The target is a DUF1840 domain-containing protein from Pseudomonadota: MLYKFKSKAAADLIMLEPQGRQILEIIGKTPGSNGIVTAAQIPGAISALEAAVAASEAQPPAQEGKEAEDEDDQGNRAESVKLRQRAAPFIDMLRKSAAEQADVVWGV

The starting binder is a nanobody (VHH): EVQLVESGGGLVQPGRSLTLSCAASGFIVSLNLVGWYRQAPGKQRELVAAIQFDDTEYADSVKGRFTISRDNAKNSIYLQMNSLRPEDTALYYCAAWLSRDNEWYWGQGTQVTVSS

Predicted structure:
Amino acid sequence: MLYKFKSKAAADLIMLEPQGRQILEIIGKTPGSNGIVTAAQIPGAISALEAAVAASEAQPPAQEGKEAEDEDDQGNRAESVKLRQRAAPFIDMLRKSAAEQADVVWGV
Amino acid sequence: EVQLVESGGGLVQPGRSLTLSCAASGFIVSLNLVGWYRQAPGKQRELVAAIQFDDTEYADSVKGRFTISRDNAKNSIYLQMNSLRPEDTALYYCAAWLSRDNEWYWGQGTQVTVSS
Repeated sequence: MLYKFKSKAAADLIMLEPQGRQILEIIGKTPGSNGIVTAAQIPGAISALEAAVAASEAQPPAQEGKEAEDEDDQGNRAESVKLRQRAAPFIDMLRKSAAEQADVVWGV
Repeated sequence: EVQLVESGGGLVQPGRSLTLSCAASGFIVSLNLVGWYRQAPGKQRELVAAIQFDDTEYADSVKGRFTISRDNAKNSIYLQMNSLRPEDTALYYCAAWLSRDNEWYWGQGTQVTVSS
């Protein structure tokens, strides 16, 4: 199942289910078939995502300091780098939505 | 102009393999969510496999048997279908979500029939 996030202030954002679940958990929402981030909740959601991205990038992969092959560590290292990549479009949607006092919804 | 052109469908026996191809034009597959959907007669269209950045998702019914892949140089995606079963019989569509257009784009579909 894909997540489809909608806002009156932004184009729809579609994410793969595991990655959408990760994003929702970071902002404190229960990952489910539907839900909402209200405009009032957006500043907190952005802060949570930026903090998680910063923490991921400050926490090196478990094999930092080793000359380990990227293939075995690629999942862990890719996951750290990928959080910024996954979060950036969602943060952009949240910022646009906050600017217009719009909610972000999914499952509707 | 966005176009998605599927190929590789056909009639195969159960347990055999088939590779579907989708050539894309008008957008870059590596920058967008792209994937495969299927529709069996009398059923709704369902997601089979999708790729977004380096992440993949599969329908539970095909996990371990099907593999989606992407060739960025050819701007194409593929579906390797192994251990085919009669219930995999469907019209298979290549699909892409383009955020710039806020729209799904679909190919014409390629028929896969798995029968004794």

The target's site has a hydrophobic strand surface (Leu2, Ile14, Leu16), loop residues (Met1, Ala11, Asp12), and helices carrying Glu17, Gln19, Lys82, Gln85, Arg86 and Pro89. Numbering runs sequentially along each chain, not by an antibody scheme.

All structures and binding outcomes here are computed predictions, not measurements. Each trial mutates the current lead, initially the starting nanobody, and is compared with it.

## Trial 1: E57D

The binder's Glu57, in CDR2, hydrogen-bonds to the backbone of target Met1 and Glu17 and rests against Leu16, but sits near Glu17's negative charge. Does E57D compromise predicted binding?

Result: No, it improves it, and this becomes the current lead. Asp57 touches target Pro18 and loses the hydrogen bonds, while binder Leu33 leaves target Leu2. A shorter acid may fit more comfortably, but it is still near Glu17, so the contacts don't readily explain the gain.

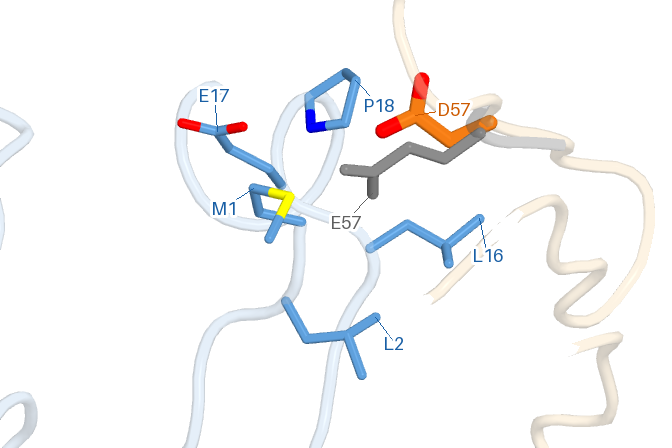
E57D beside target Met1, Leu2, Leu16, Glu17 and Pro18, with the old side chain gray, the new one orange and target residues blue. These views use one predicted model apiece and draw its polar contacts as dashes; the text goes by what most predictions agree on, which may be fewer bonds.

## Trial 2: N102L

In the binder's CDR3, Asn102 lies against target Asp12 and hydrogen-bonds to its backbone. Is N102L predicted to strengthen or weaken binding?

Result: It is predicted to weaken it, so Asn102 stays. Leu102 touches target Ala11 instead, and binder Trp97 also loses contact with Asp12. Leucine's side chain cannot hydrogen-bond, which probably makes it a poor partner for this loop's backbone.

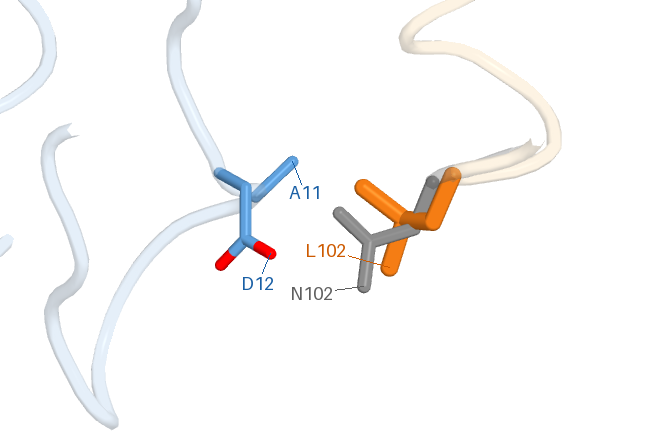
N102L beside target Ala11 and Asp12.

## Trial 3: R100Y

The binder's Arg100, also in CDR3, makes no lasting contact with the target. Would R100Y be expected to mature affinity?

Result: No, predicted affinity stays flat, and the mutation is dropped. Tyr100 doesn't engage the target either, which likely explains why losing the charge matters so little.

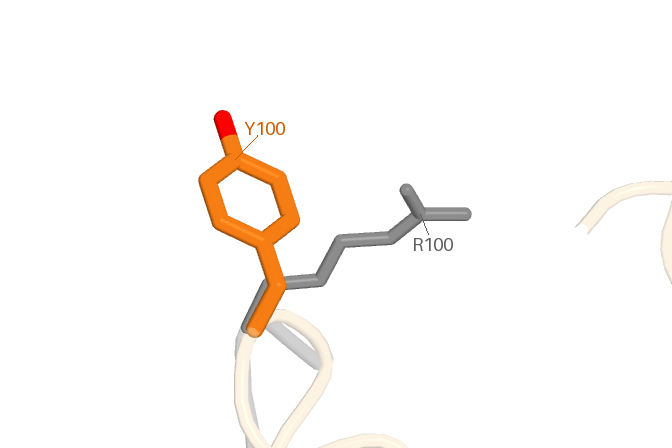
R100Y, with no target residue close enough to draw.

## Trial 4: D55G

Asp55, in the binder's CDR2, touches target Gln19 and forms a salt bridge with Arg86. Does D55G compromise modelled binding?

Result: Yes, it does, and Asp55 is kept. Gly55 only grazes target Leu16 and Gln19. The likely cost is the missing carboxylate, which complemented a positively charged helix.

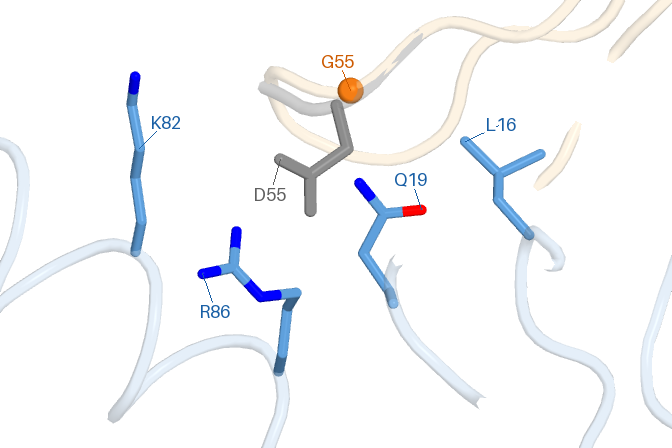
D55G among target Leu16, Gln19, Lys82 and Arg86.

## Trial 5: L33W and D54F

The binder's Leu33, in CDR1, sits on target Ile14 and Leu16, while its Asp54, in CDR2, just brushes target Lys82. Are L33W and D54F together predicted to strengthen or weaken binding?

Result: They are predicted to weaken it greatly, and both are discarded. The nanobody can no longer be placed reliably on the target, so there are no new contacts to read. Large rings may crowd the interface, but neither mutation can be blamed individually.

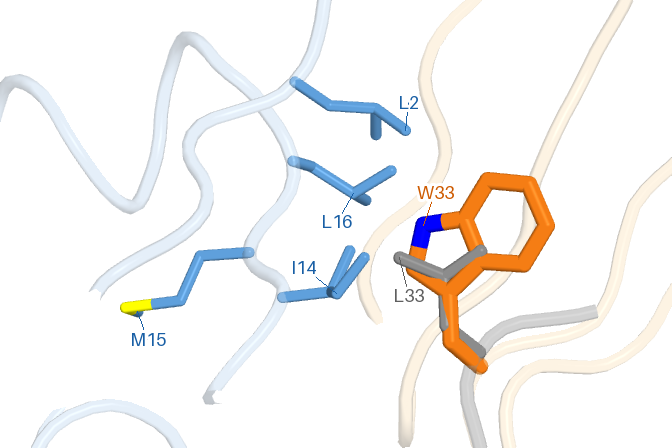
L33W beside target Leu2, Ile14, Met15 and Leu16.

## Trial 6: L33Y

This time the binder's Leu33, resting on target Ile14 and Leu16, changes alone. Would L33Y count as affinity-maturing in the prediction?

Result: No, predicted affinity erodes sharply, and the current lead stands. Tyr33 keeps both contacts and adds target Leu2, but other binder residues lose theirs: Leu47 with target Leu2, Asn102 its packing against Asp12, and Trp104 with Ile14. The ring seems to act as a wedge, gaining contact at its neighbors' expense.

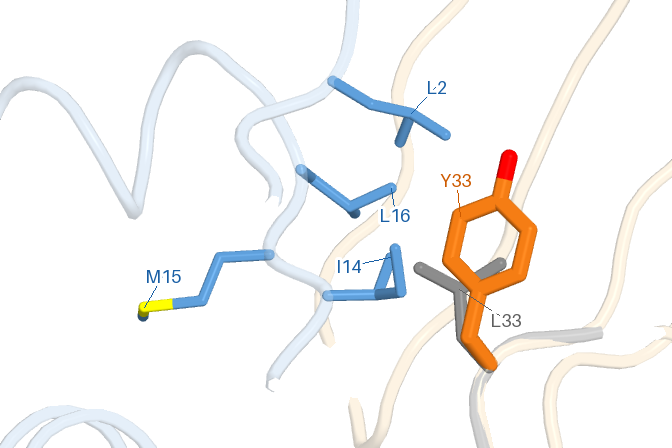
L33Y beside target Leu2, Ile14, Met15 and Leu16.

## Trial 7: L33V

L33V shortens the same binder side chain over target Ile14 and Leu16. Does it compromise predicted binding?

Result: No, it's an improvement, and Val33 joins Asp57 in the current lead. Valine touches only target Ile14. A compact side chain that branches next to the backbone may let the surrounding residues settle better against the target's strands.

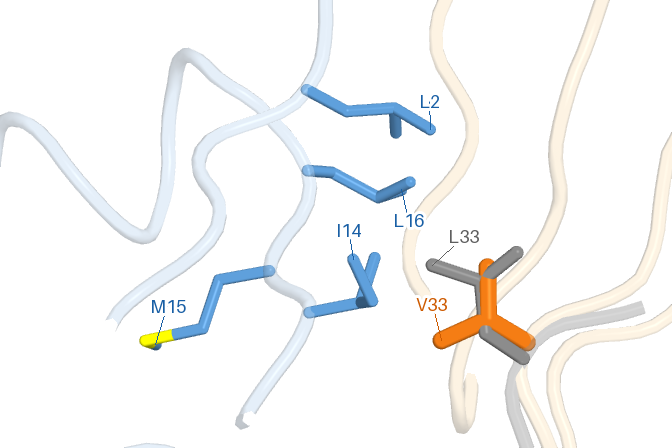
L33V beside target Leu2, Ile14, Met15 and Leu16.

## Trial 8: N102G

The binder's Asn102 now touches target Ala11 and Asp12, still hydrogen-bonding to the latter's backbone. Is N102G predicted to strengthen or weaken binding?

Result: It is predicted to weaken it, so Asn102 remains. Gly102 has no consistent hold on the target. With leucine and glycine both falling short, this position appears to favor a polar side chain that reaches the loop.

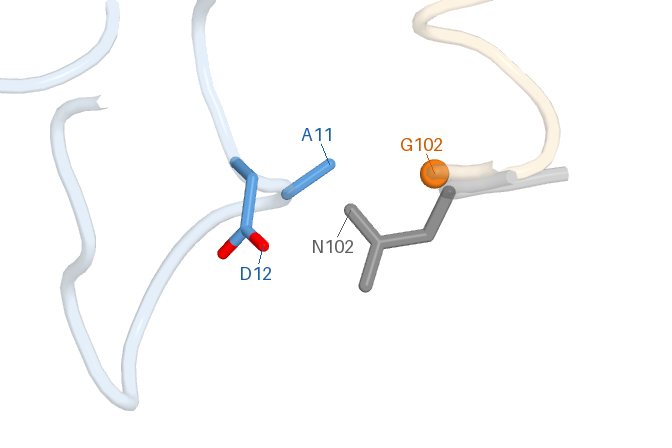
N102G beside target Ala11 and Asp12.

## Trial 9: V29S and V33I

In the binder's CDR1, Val29 makes no regular target contact and Val33 touches target Ile14. Would V29S with V33I be expected to mature affinity?

Result: No, predicted affinity is about level, and the pair is not adopted. Ser29 stays out of contact, while Ile33 spans target Ile14, Met15 and Leu16. Binder Leu31 picks up target Pro89, but binder Asn102 loses its hydrogen bond to Asp12. The gains and the loss may cancel.

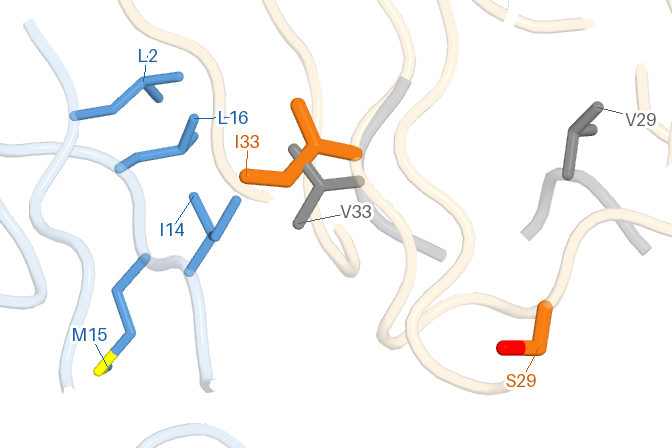
V33I and V29S, with target Leu2, Ile14, Met15 and Leu16.

## Trial 10: F53Y and W97K

The binder's Phe53, in CDR2, leans on target Gln85, and its Trp97, in CDR3, covers target Asp12 and Ile14. Do F53Y and W97K compromise modelled binding?

Result: Yes, severely, and neither is kept. No dependable bound arrangement emerges. Replacing a broad ring with a charge beside hydrophobic Ile14 is a plausible cause, though the added hydroxyl on Tyr53 could also contribute.

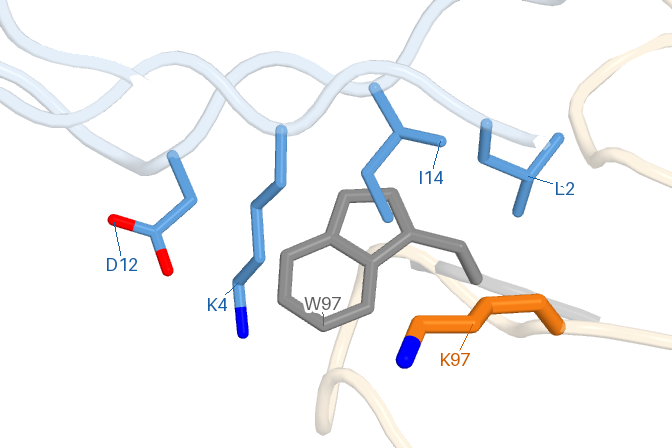
W97K among target Leu2, Lys4, Asp12 and Ile14.

## Trial 11: Q52Y and Y58I

In the binder's CDR2, Gln52 hydrogen-bonds to the backbone of target Ile14 and Leu16 and presses against Leu16. Binder Tyr58 skims target Met1. Are Q52Y and Y58I predicted to strengthen or weaken binding?

Result: They are predicted to weaken it greatly, and both are dropped. Tyr52 still touches target Leu16 but makes neither hydrogen bond, and Ile58 has no stable contact. Glutamine's amide can both donate to and accept from a strand's backbone, so its loss is the likelier cause, although the pair doesn't isolate it.

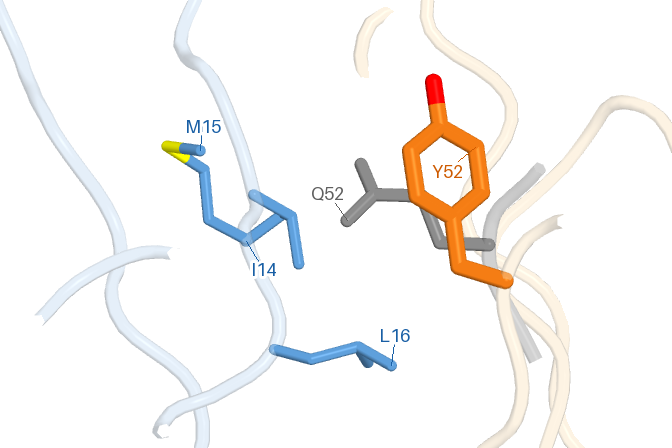
Q52Y beside target Ile14, Met15 and Leu16.

## Trial 12: D55H

The binder's Asp55 still meets target Gln19 and pairs with Arg86. Would D55H be an affinity-maturing mutation in the prediction?

Result: No, predicted affinity falls steeply, and Asp55 stays. The complex is too uncertain to assign contacts. Histidine removes the negative charge, as glycine did, and also adds bulk, which may explain the larger penalty.

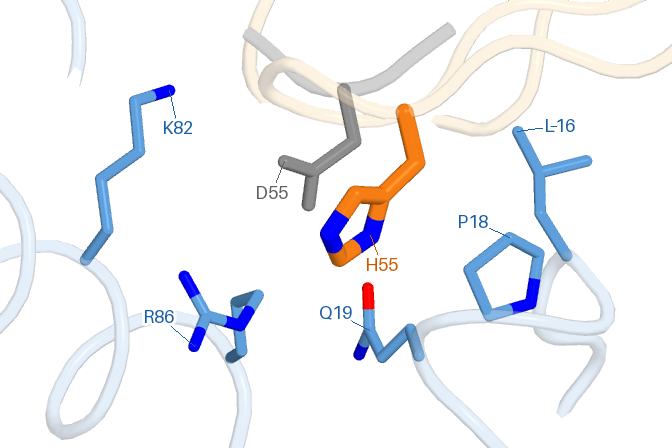
D55H among target Leu16, Pro18, Gln19, Lys82 and Arg86.

## Trial 13: E103R

Glu103, in the binder's CDR3, has no persistent partner on the target. Does reversing its charge with E103R compromise predicted binding?

Result: No, it roughly matches the current lead, which is unchanged. Arg103 finds no partner either, so charge here probably has little bearing on the interface.

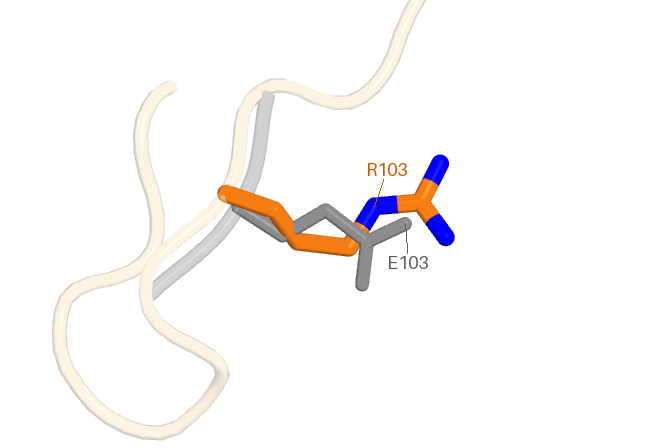
E103R, with no target residue near enough to show.

## Trial 14: D57E and W97F

The binder's Asp57 touches target Met1 and Pro18 near Glu17, and its Trp97 lies on target Asp12 and Ile14. Are D57E and W97F predicted to strengthen or weaken binding?

Result: They are predicted to weaken it, and neither is carried forward. Glu57 regains its backbone hydrogen bonds and touches target Leu16, Pro18 and the like-charged Glu17. Phe97 keeps tryptophan's partners, while binder Leu47 loses target Met1. This fits trial 1's preference for aspartate despite glutamate's hydrogen bonds, but the smaller ring at 97 may share the blame.

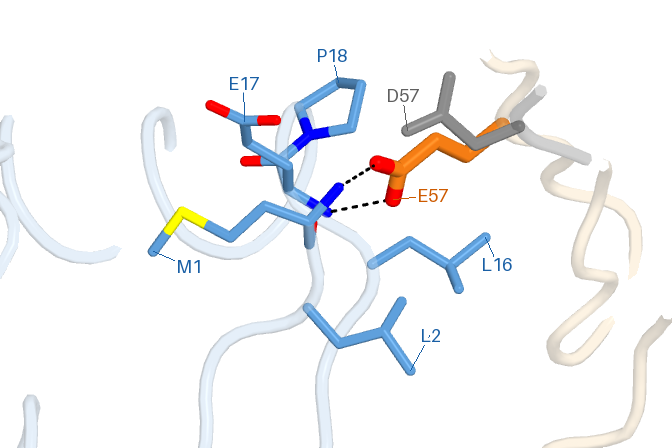
D57E beside target Met1, Leu2, Leu16, Glu17 and Pro18.

## Trial 15: V29S and A59E

The binder's Val29 has no settled target contact, and its Ala59, in CDR2, only brushes target Met1. Would V29S with A59E be expected to mature affinity?

Result: Yes, predicted affinity improves, and both enter the current lead. Ser29 remains out of contact and Glu59 merely grazes Met1. Elsewhere, binder Leu31 gains target Pro89 and binder Val33 gains target Leu16. The Pro89 contact also accompanied V29S in trial 9, hinting that serine shifts CDR1. Still, neither mutation is tested alone, and their own contacts don't explain the gain.

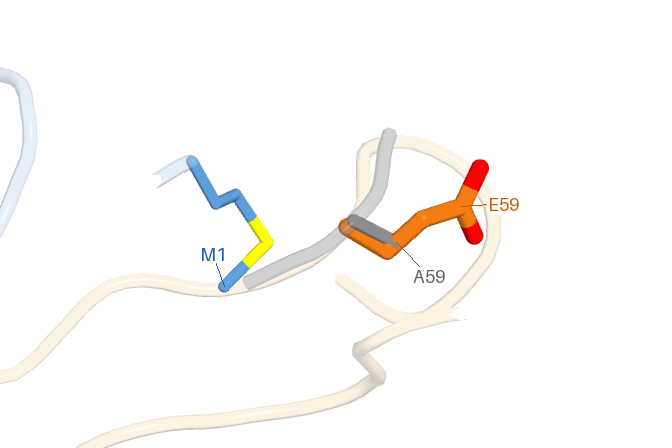
A59E beside target Met1.

## Trial 16: S99R

Ser99, in the binder's CDR3, makes glancing contact with target Ala11. Does S99R compromise modelled binding?

Result: No, it comes out about the same, and Ser99 stays. Arg99 hydrogen-bonds to the backbone of target Ala11 and Asp12 and lies against both, as well as Leu13. The cost of immobilizing and partly desolvating a long, charged side chain may offset these contacts.

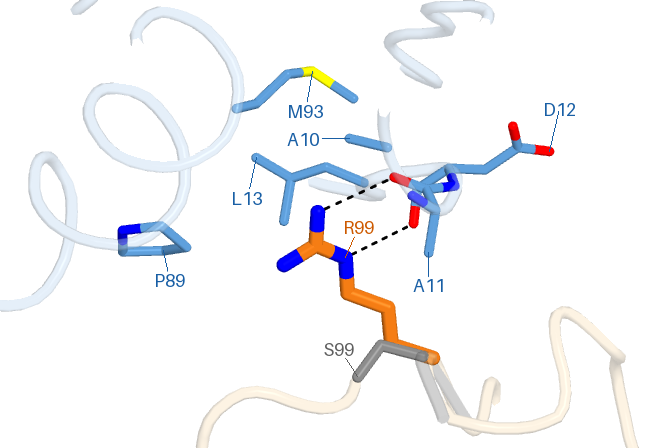
S99R among target Ala10, Ala11, Asp12, Leu13, Pro89 and Met93.

## What this target wants

The best design, from trial 15, carries V29S, L33V, E57D and A59E: EVQLVESGGGLVQPGRSLTLSCAASGFISSLNVVGWYRQAPGKQRELVAAIQFDDTDYEDSVKGRFTISRDNAKNSIYLQMNSLRPEDTALYYCAAWLSRDNEWYWGQGTQVTVSS

It is predicted to bind far better than the starting nanobody, with a confidently modelled interface.

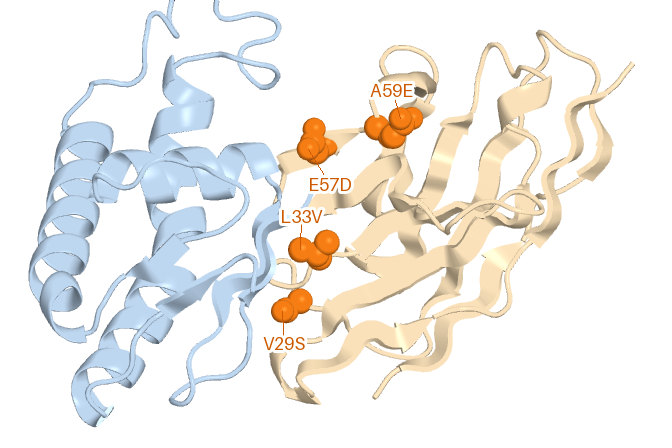
The final complex, with the target pale blue, the binder pale orange and side chains that differ from the start as orange spheres.

The predictions favor a compact hydrophobic residue at binder position 33, over target Ile14 and Leu16. Valine does well there, and isoleucine appears tolerated. Larger binder residues cover the surrounding surface: Trp97 lies on target Lys4, Asp12 and Ile14, Trp104 on Leu2, and framework Leu47 on Met1 and Leu2. On the helical side, binder Leu31 and Phe53 meet target Pro89, with Phe53 also touching Gln85.

They also favor specific polar partners. Binder Asp55 supplies a negative charge for target Lys82 and Arg86, and binder Asn102 offers an amide to the backbone of target Asp12. Binder Gln52 does likewise for target Ile14 and Leu16, though it is only tested in a pair. Near target Glu17, binder position 57 does better with aspartate than glutamate, and binder Ser29 and Glu59 help as a pair.

The predictions argue against aromatic bulk at binder position 33, removing the acid at 55 or losing the amide at 102, and they suggest caution in replacing Gln52 or Trp97. The mutations tried at 99, 100 and 103 make little difference. Above all, they favor a close overall fit, and an extra contact does not by itself improve predicted binding.